Client: A phenylalanine on a target helix sits at the heart of this site. The target is a helix-turn-helix transcriptional regulator from Rhizobiaceae: MTLTMDIEYFIAWRKRQGLTQEQLAEKILVSLPTVKKWERKARKLPPYIGFLMACVEKGIEPVGKDAMIRVDD

The starting minibinder is: SPFLEIFRRLSERQLRVLLKMFAEVRRNIDVSDGILGFMILYVGSNLANGESMDKEEAFKAVEKEFKGLSEEEKERIRKLVDALAEVVEEVQ

Predicted complex (target, then binder):
């Protein structure tokens, strides 16, 4: 089953968090171009994006390079 | 989004432990984003409902969702299932 989060919901959520695309990219440890590709629909959101969003909401972020989460182009 | 709502129900401790394991899996186990997403949701649902995780049931759920898996892919998924089952036990 492939449940894809609605990109318009994702964009609205990011803005409600008060985050620029760059700030979001830093918090979930992905590149800025990756977030830009998601939001212009050039790349699908990863299926685990809702989990990362919940972590951001609670202030739980990967720390240090050993905890990095990468979503490469 | 049901995926986001499930994880909103988890405690901070549950999310921290799950995030740590997610990061370790991403570094060490070569599985698709689809399989990883499915398993994170599976674990998140069990945690949100106060349910334990049966490794064999979890593995069968992956096989039902993803067809045509090679034996190498199945071995990697077994490692993923084992790692995530430890998360559920740790935070119960």
């Amino acid at each position: 089953m492939t449940l894809t989060m609605d990109i318009e919901y994702f964009i609205a959520w990011r803005k409600r968090q008060g985050l620029t695309q760059e700030q979001l990219a830093e918090k979930i440890l992905v590149s800025l171009p990756t977030v830009k590709k998601w939001e212009r629909k050039a790349r699908k959101l990863p299926p685990y994006i809702g989990f990362l969003m919940a972590c951001v909401e609670k202030g739980i972020e990967p720390v240090g390079k050993d905890a990095m989460i990468r979503v490469d182009d | 989004s049901p995926f986001l709502e499930i994880f909103r129900r988890l405690s901070e401790r549950q999310l921290r432990v799950l995030l740590k394991m997610f990061a370790e899996v991403r570094r060490n186990i070569d599985v698709s984003d689809g399989i990883l997403g499915f398993m994170i949701l599976y674990v998140g649902s069990n945690l949100a409902n106060g349910e334990s995780m049966d490794k064999e049931e979890a593995f069968k759920a992956v096989e039902k969702e993803f067809k045509g898996l090679s034996e190498e892919e199945k071995e990697r998924i077994r490692k993923l299932v084992d790692a995530l089952a430890e998360v559920v036990e740790e935070v119960q």

How do they meet?

Consultant: That residue, target Phe51, is surrounded by binder Phe7 from helix 1, Leu15, Leu18, Leu19 and Phe22 from helix 2, and Ile40 from helix 3. All structures and binding changes here are computed predictions, unconfirmed by measurement.

Client: With the best design so far as the template, what does p.Arg27Lys in helix 2 do?

Consultant: The predicted effect is neutral, so the template stays. Lysine keeps the charge but loses arginine's hydrogen bond to the target's Asp66 backbone, suggesting that this bond contributes little.

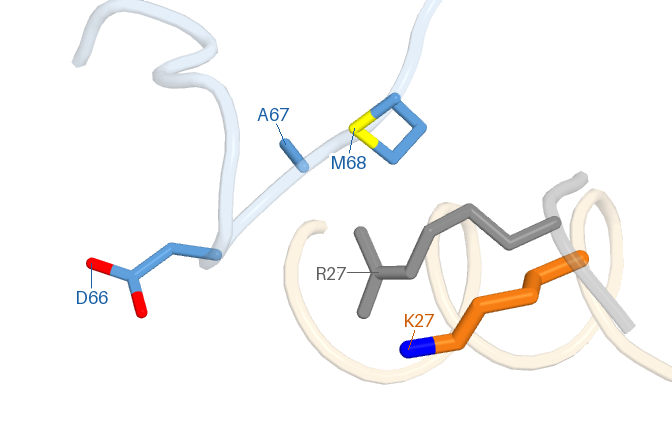
The p.Arg27Lys site, with the old side chain gray, the new one orange, and target Asp66, Ala67 and Met68 blue. Only one of the repeated predictions is pictured each time, with dashes for its possible hydrogen bonds; the discussion ignores those that don't recur across predictions.

Client: And p.Phe7Ile + p.Arg27Asp + p.Glu65Leu, across helices 1, 2 and 4?

Consultant: Together they are expected to hurt greatly. The original residues touch target Phe51, Asp66 and Met1, respectively. This design cannot be placed reliably on the target, and no single mutation can be blamed.

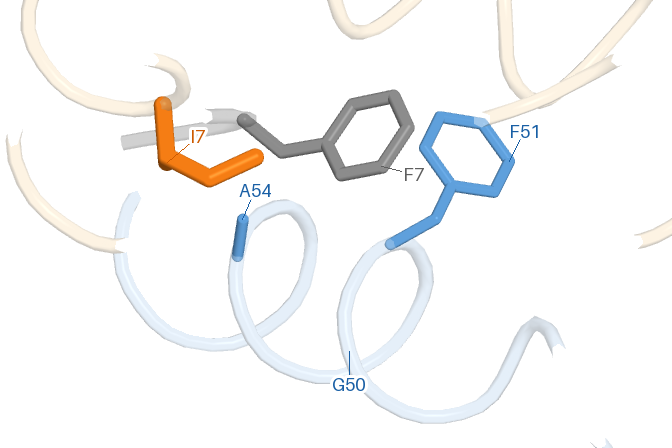
Mutation p.Phe7Ile overlaid on the template's pose, beside target Gly50, Phe51 and Ala54.

Client: What about p.Leu10Gln, in the loop after helix 1?

Consultant: The predicted effect is strongly negative. The backbone hydrogen bond to target Lys58 survives, but binder Phe3 and Leu15 lose some packing. Leucine may help position the flanking helices in a way polar glutamine cannot.

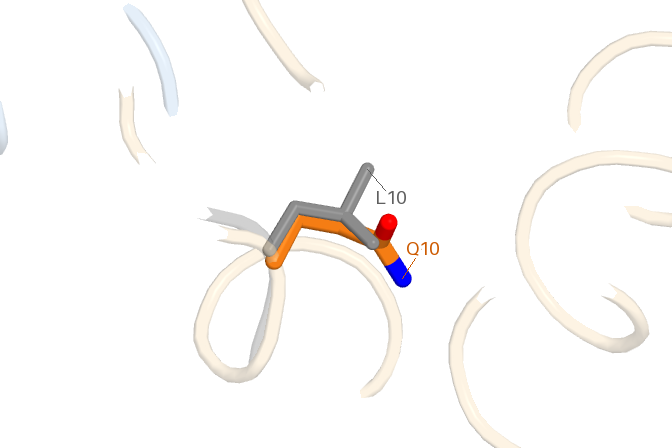
The p.Leu10Gln site, with no target residue near enough to draw.

Client: How does p.Phe7Thr fare in helix 1?

Consultant: It is expected to hurt. Threonine still touches target Phe51 and adds Ala54, but the pose shifts and binder Leu4 leaves target Tyr9 and Met53. The larger ring probably keeps this helix seated.

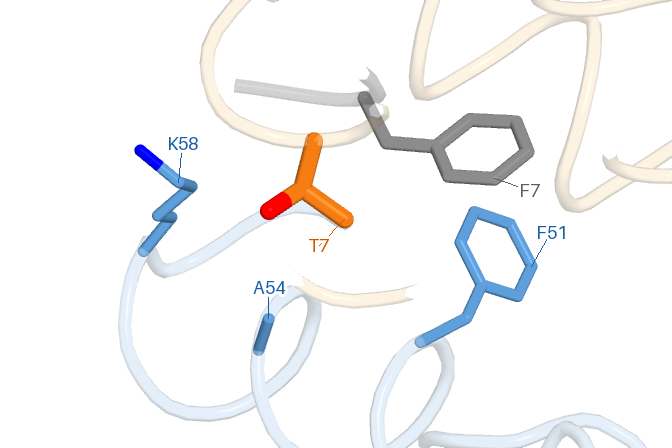
Mutation p.Phe7Thr near target Phe51, Ala54 and Lys58, with the old binder overlaid on the new pose.

Client: And its neighbor, p.Arg8Lys?

Consultant: Here the predicted effect is negative. Lysine preserves the salt bridge to target Glu57, but the backbone hydrogen bond to target Lys58 disappears. Positive charge alone seems insufficient.

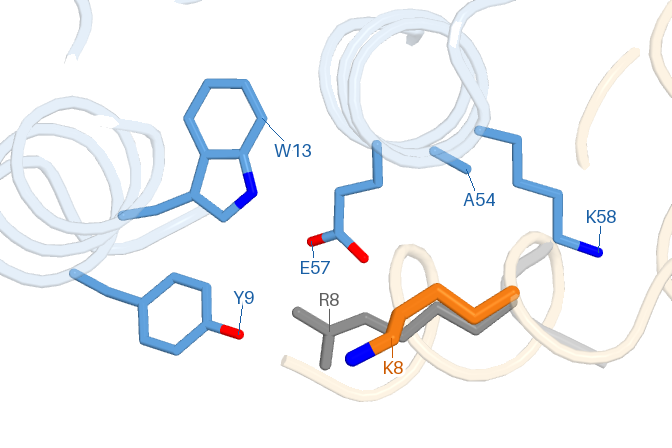
The p.Arg8Lys site beside target Glu57 and Lys58.

Client: What happens with p.Arg27Ala?

Consultant: Essentially no change is predicted. Alanine gives up the contact with target Asp66, again suggesting that it is dispensable.

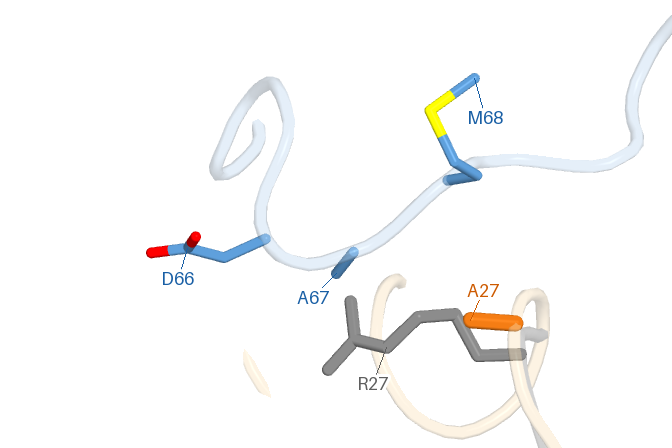
Mutation p.Arg27Ala with target Asp66, Ala67 and Met68.

Client: What about p.Phe22His in helix 2?

Consultant: That is expected to hurt badly. Phenylalanine rests against target Tyr48, Phe51 and Ile69, whereas histidine only grazes Tyr48. A smaller, more polar ring apparently suits this hydrophobic patch poorly.

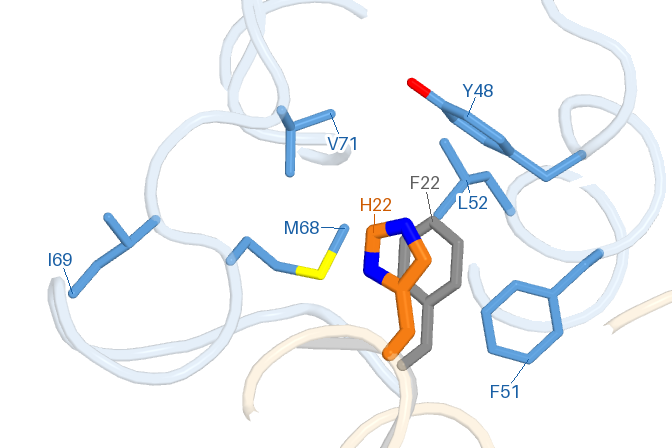
The p.Phe22His site among target Tyr48, Phe51 and Ile69.

Client: And p.Arg27Asn?

Consultant: Its predicted effect is neutral. Like lysine and alanine, asparagine lets go of target Asp66 and finds no lasting partner. The starting design remains the template.

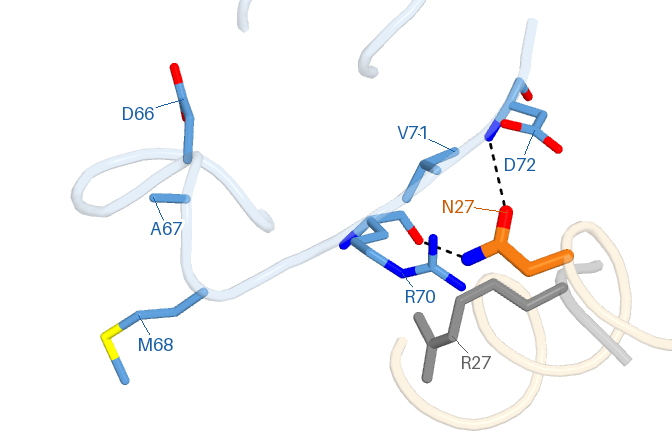
Mutation p.Arg27Asn near target Asp66, Ala67 and Arg70.

Client: What does the adjacent p.Arg26Lys do?

Consultant: The predicted effect is positive, and this design becomes the template. Arginine's hydrogen bond to the target's Arg70 backbone gives way to lysine lying against target Ile69. Its slimmer chain may fit this edge better.

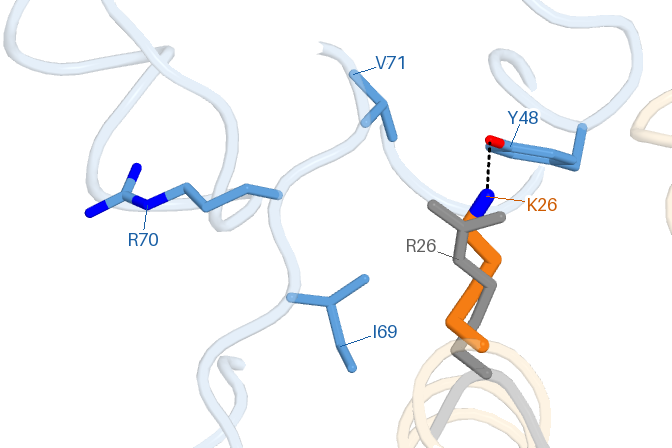
The p.Arg26Lys site with target Tyr48, Ile69 and Arg70.

Client: How about p.Leu4Lys in helix 1?

Consultant: A large negative effect is predicted. Leucine nestles among target Tyr9, Gly50, Met53 and Ala54. Lysine gains a hydrogen bond to Tyr9 and a salt bridge to target Glu57 but leaves Gly50 and Ala54. The polar bonds apparently cannot replace snug nonpolar packing.

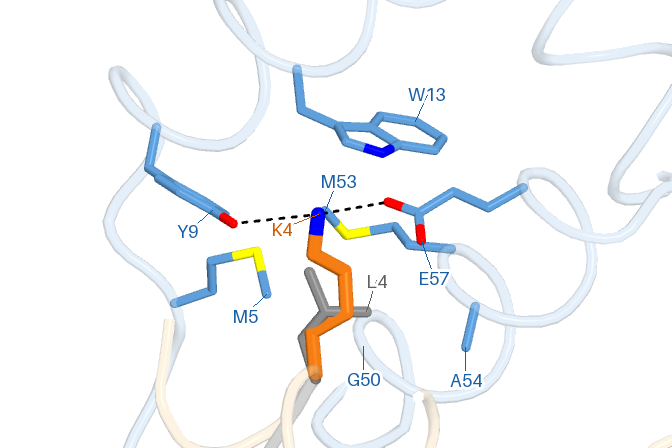
Mutation p.Leu4Lys among target Tyr9, Met53, Ala54 and Glu57.

Client: And p.Phe3Tyr + p.Leu15Phe + p.Glu65Gln, in helices 1, 2 and 4?

Consultant: The combination is expected to hurt greatly. Binder Tyr3 leaves target Pro47, Tyr48 and Gly50 and bonds to the target's Thr2 backbone. Binder Phe15 keeps leucine's partners and adds target Ala54, while position 65 still skims target Met1. Their individual effects cannot be separated.

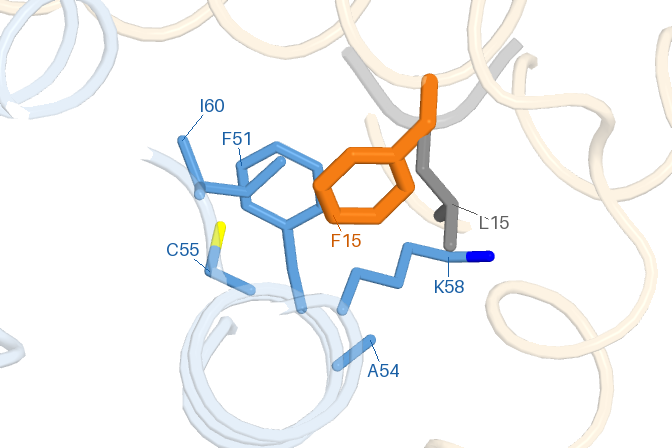
The p.Leu15Phe site with target Phe51, Ala54, Cys55, Lys58 and Ile60.

Client: What about p.Arg8Met + p.Leu15Phe + p.Leu19Tyr, in helices 1 and 2?

Consultant: The predicted effect is strongly negative, with no dependable binding arrangement. Methionine cannot form arginine's salt bridge to target Glu57, and aromatic rings may crowd the leucines' places around target Phe51 and Cys55. Either explanation is tentative.

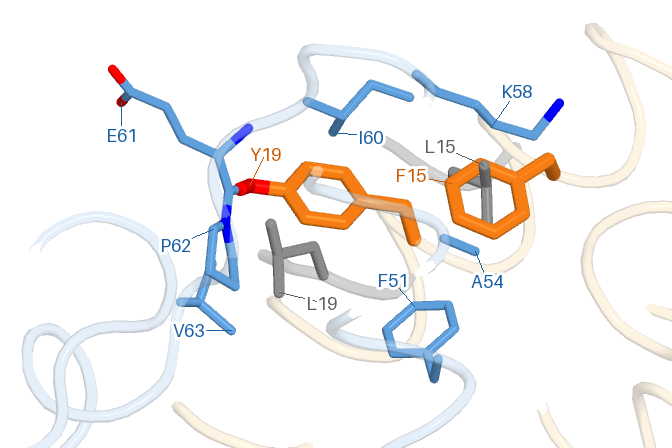
Mutations p.Leu15Phe + p.Leu19Tyr near target Phe51, Ile60 and Pro62.

Client: How does p.Ile40Tyr fare in helix 3?

Consultant: It is expected to help, and joins the template. Both side chains meet target Phe51, but tyrosine may offer it a broader, aromatic surface. Binder Leu15 also gains contact with target Ala54.

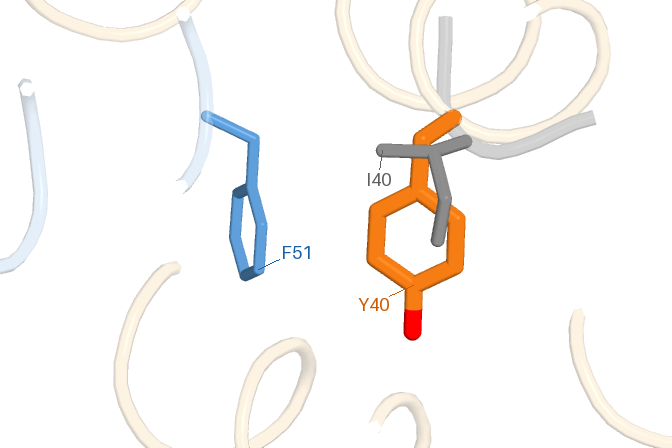
The p.Ile40Tyr site beside target Phe51.

Client: And p.Phe3Gln + p.Glu12Asp + p.Gly34Leu, in helices 1, 2 and 3?

Consultant: Their joint predicted effect is positive, so all are carried forward. Where binder Phe3 lies against target Leu3, Thr4 and Met5, glutamine hydrogen-bonds to the backbone of target Leu3, Pro47, Ile49 and Gly50. Its amide can both donate and accept, which suits exposed backbone. Binder Asp12 keeps target Ile60 and adds a salt bridge to target Lys58, while binder Leu34 covers target Pro47, which glycine hardly reaches. None can take sole credit.

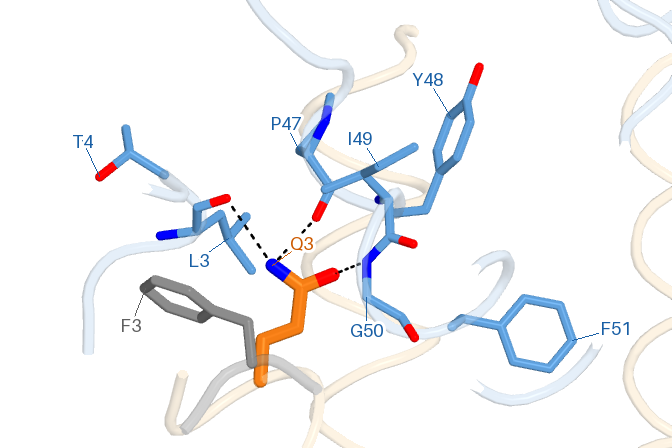
Mutation p.Phe3Gln among target Leu3, Pro47, Ile49 and Gly50.

Client: What about p.Ser32His, in the loop before helix 3?

Consultant: It is expected to hurt severely. Neither residue holds a contact with the target, so local contacts do not explain it. Binder Gln3 loses its bonds to target Pro47, Ile49 and Gly50, hinting at an indirect effect.

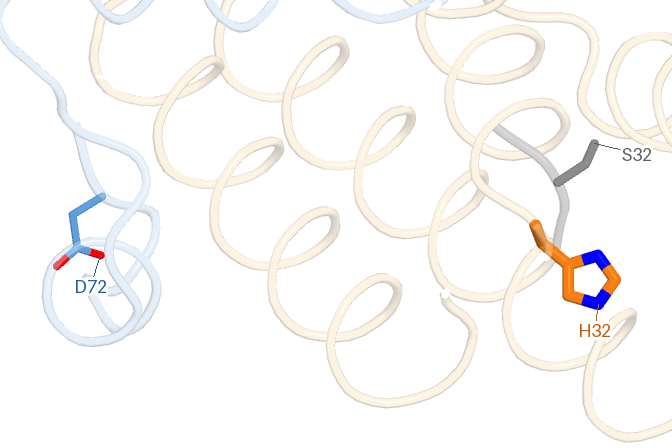
The p.Ser32His site with target Asp72.

Client: And p.Gly37Ser in helix 3?

Consultant: A negative effect is predicted. Glycine just brushes target Leu3, Pro47 and Tyr48; serine presses against them and bonds to the Tyr48 backbone. However, binder Phe7 and Leu15 lose some packing, so even this small addition may disturb the fit.

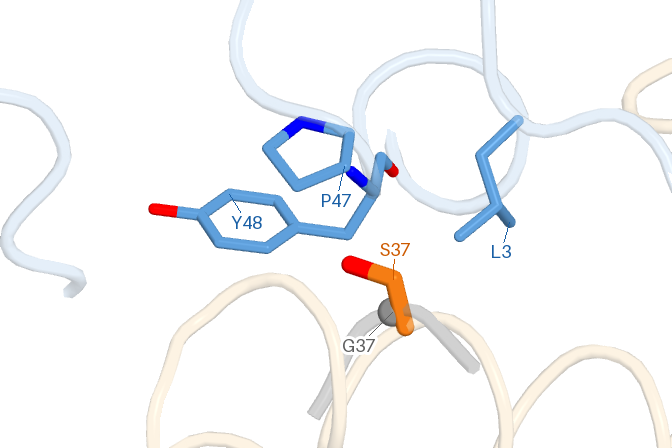
Mutation p.Gly37Ser beside target Leu3, Pro47 and Tyr48.

Client: Which design ranks highest overall?

Consultant: The one carrying p.Phe3Gln + p.Glu12Asp + p.Arg26Lys + p.Gly34Leu + p.Ile40Tyr. It is predicted to be far better than the start, with a confidently modelled interface: SPQLEIFRRLSDRQLRVLLKMFAEVKRNIDVSDLILGFMYLYVGSNLANGESMDKEEAFKAVEKEFKGLSEEEKERIRKLVDALAEVVEEVQ

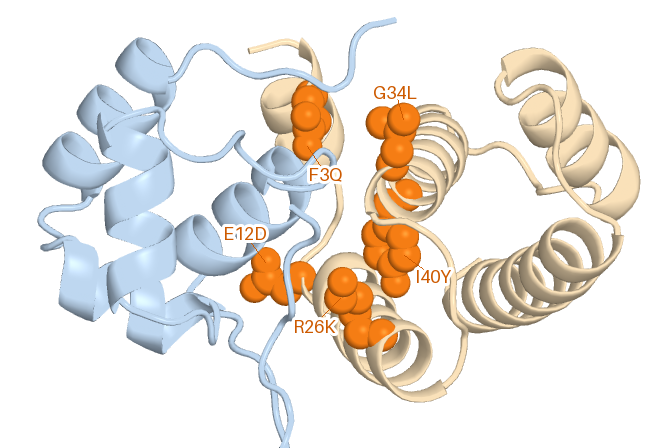
The final complex, with the target pale blue, the binder pale orange, and side chains that differ from the start as orange spheres.

Client: So what does this target want from a binder?

Consultant: The predictions favor a hydrophobic cradle for target Phe51, with aromatic rings at binder positions 7, 22 and 40 and leucines at 15, 18 and 19. Binder Leu4 extends that surface toward target Tyr9 and Met53. Around it, they favor binder Arg8 facing target Glu57 and binder Lys26 against target Ile69. They also favor, as a set, the binder's backbone-bonding Gln3, acidic Asp12 and nonpolar Leu34.

Binder position 27 tolerates lysine, alanine or asparagine. The predictions argue against polar replacements at binder positions 4, 7, 10 and 22, histidine at 32, and enlarging Gly37. An extra hydrogen bond is not expected to help if it comes at the cost of the central packing.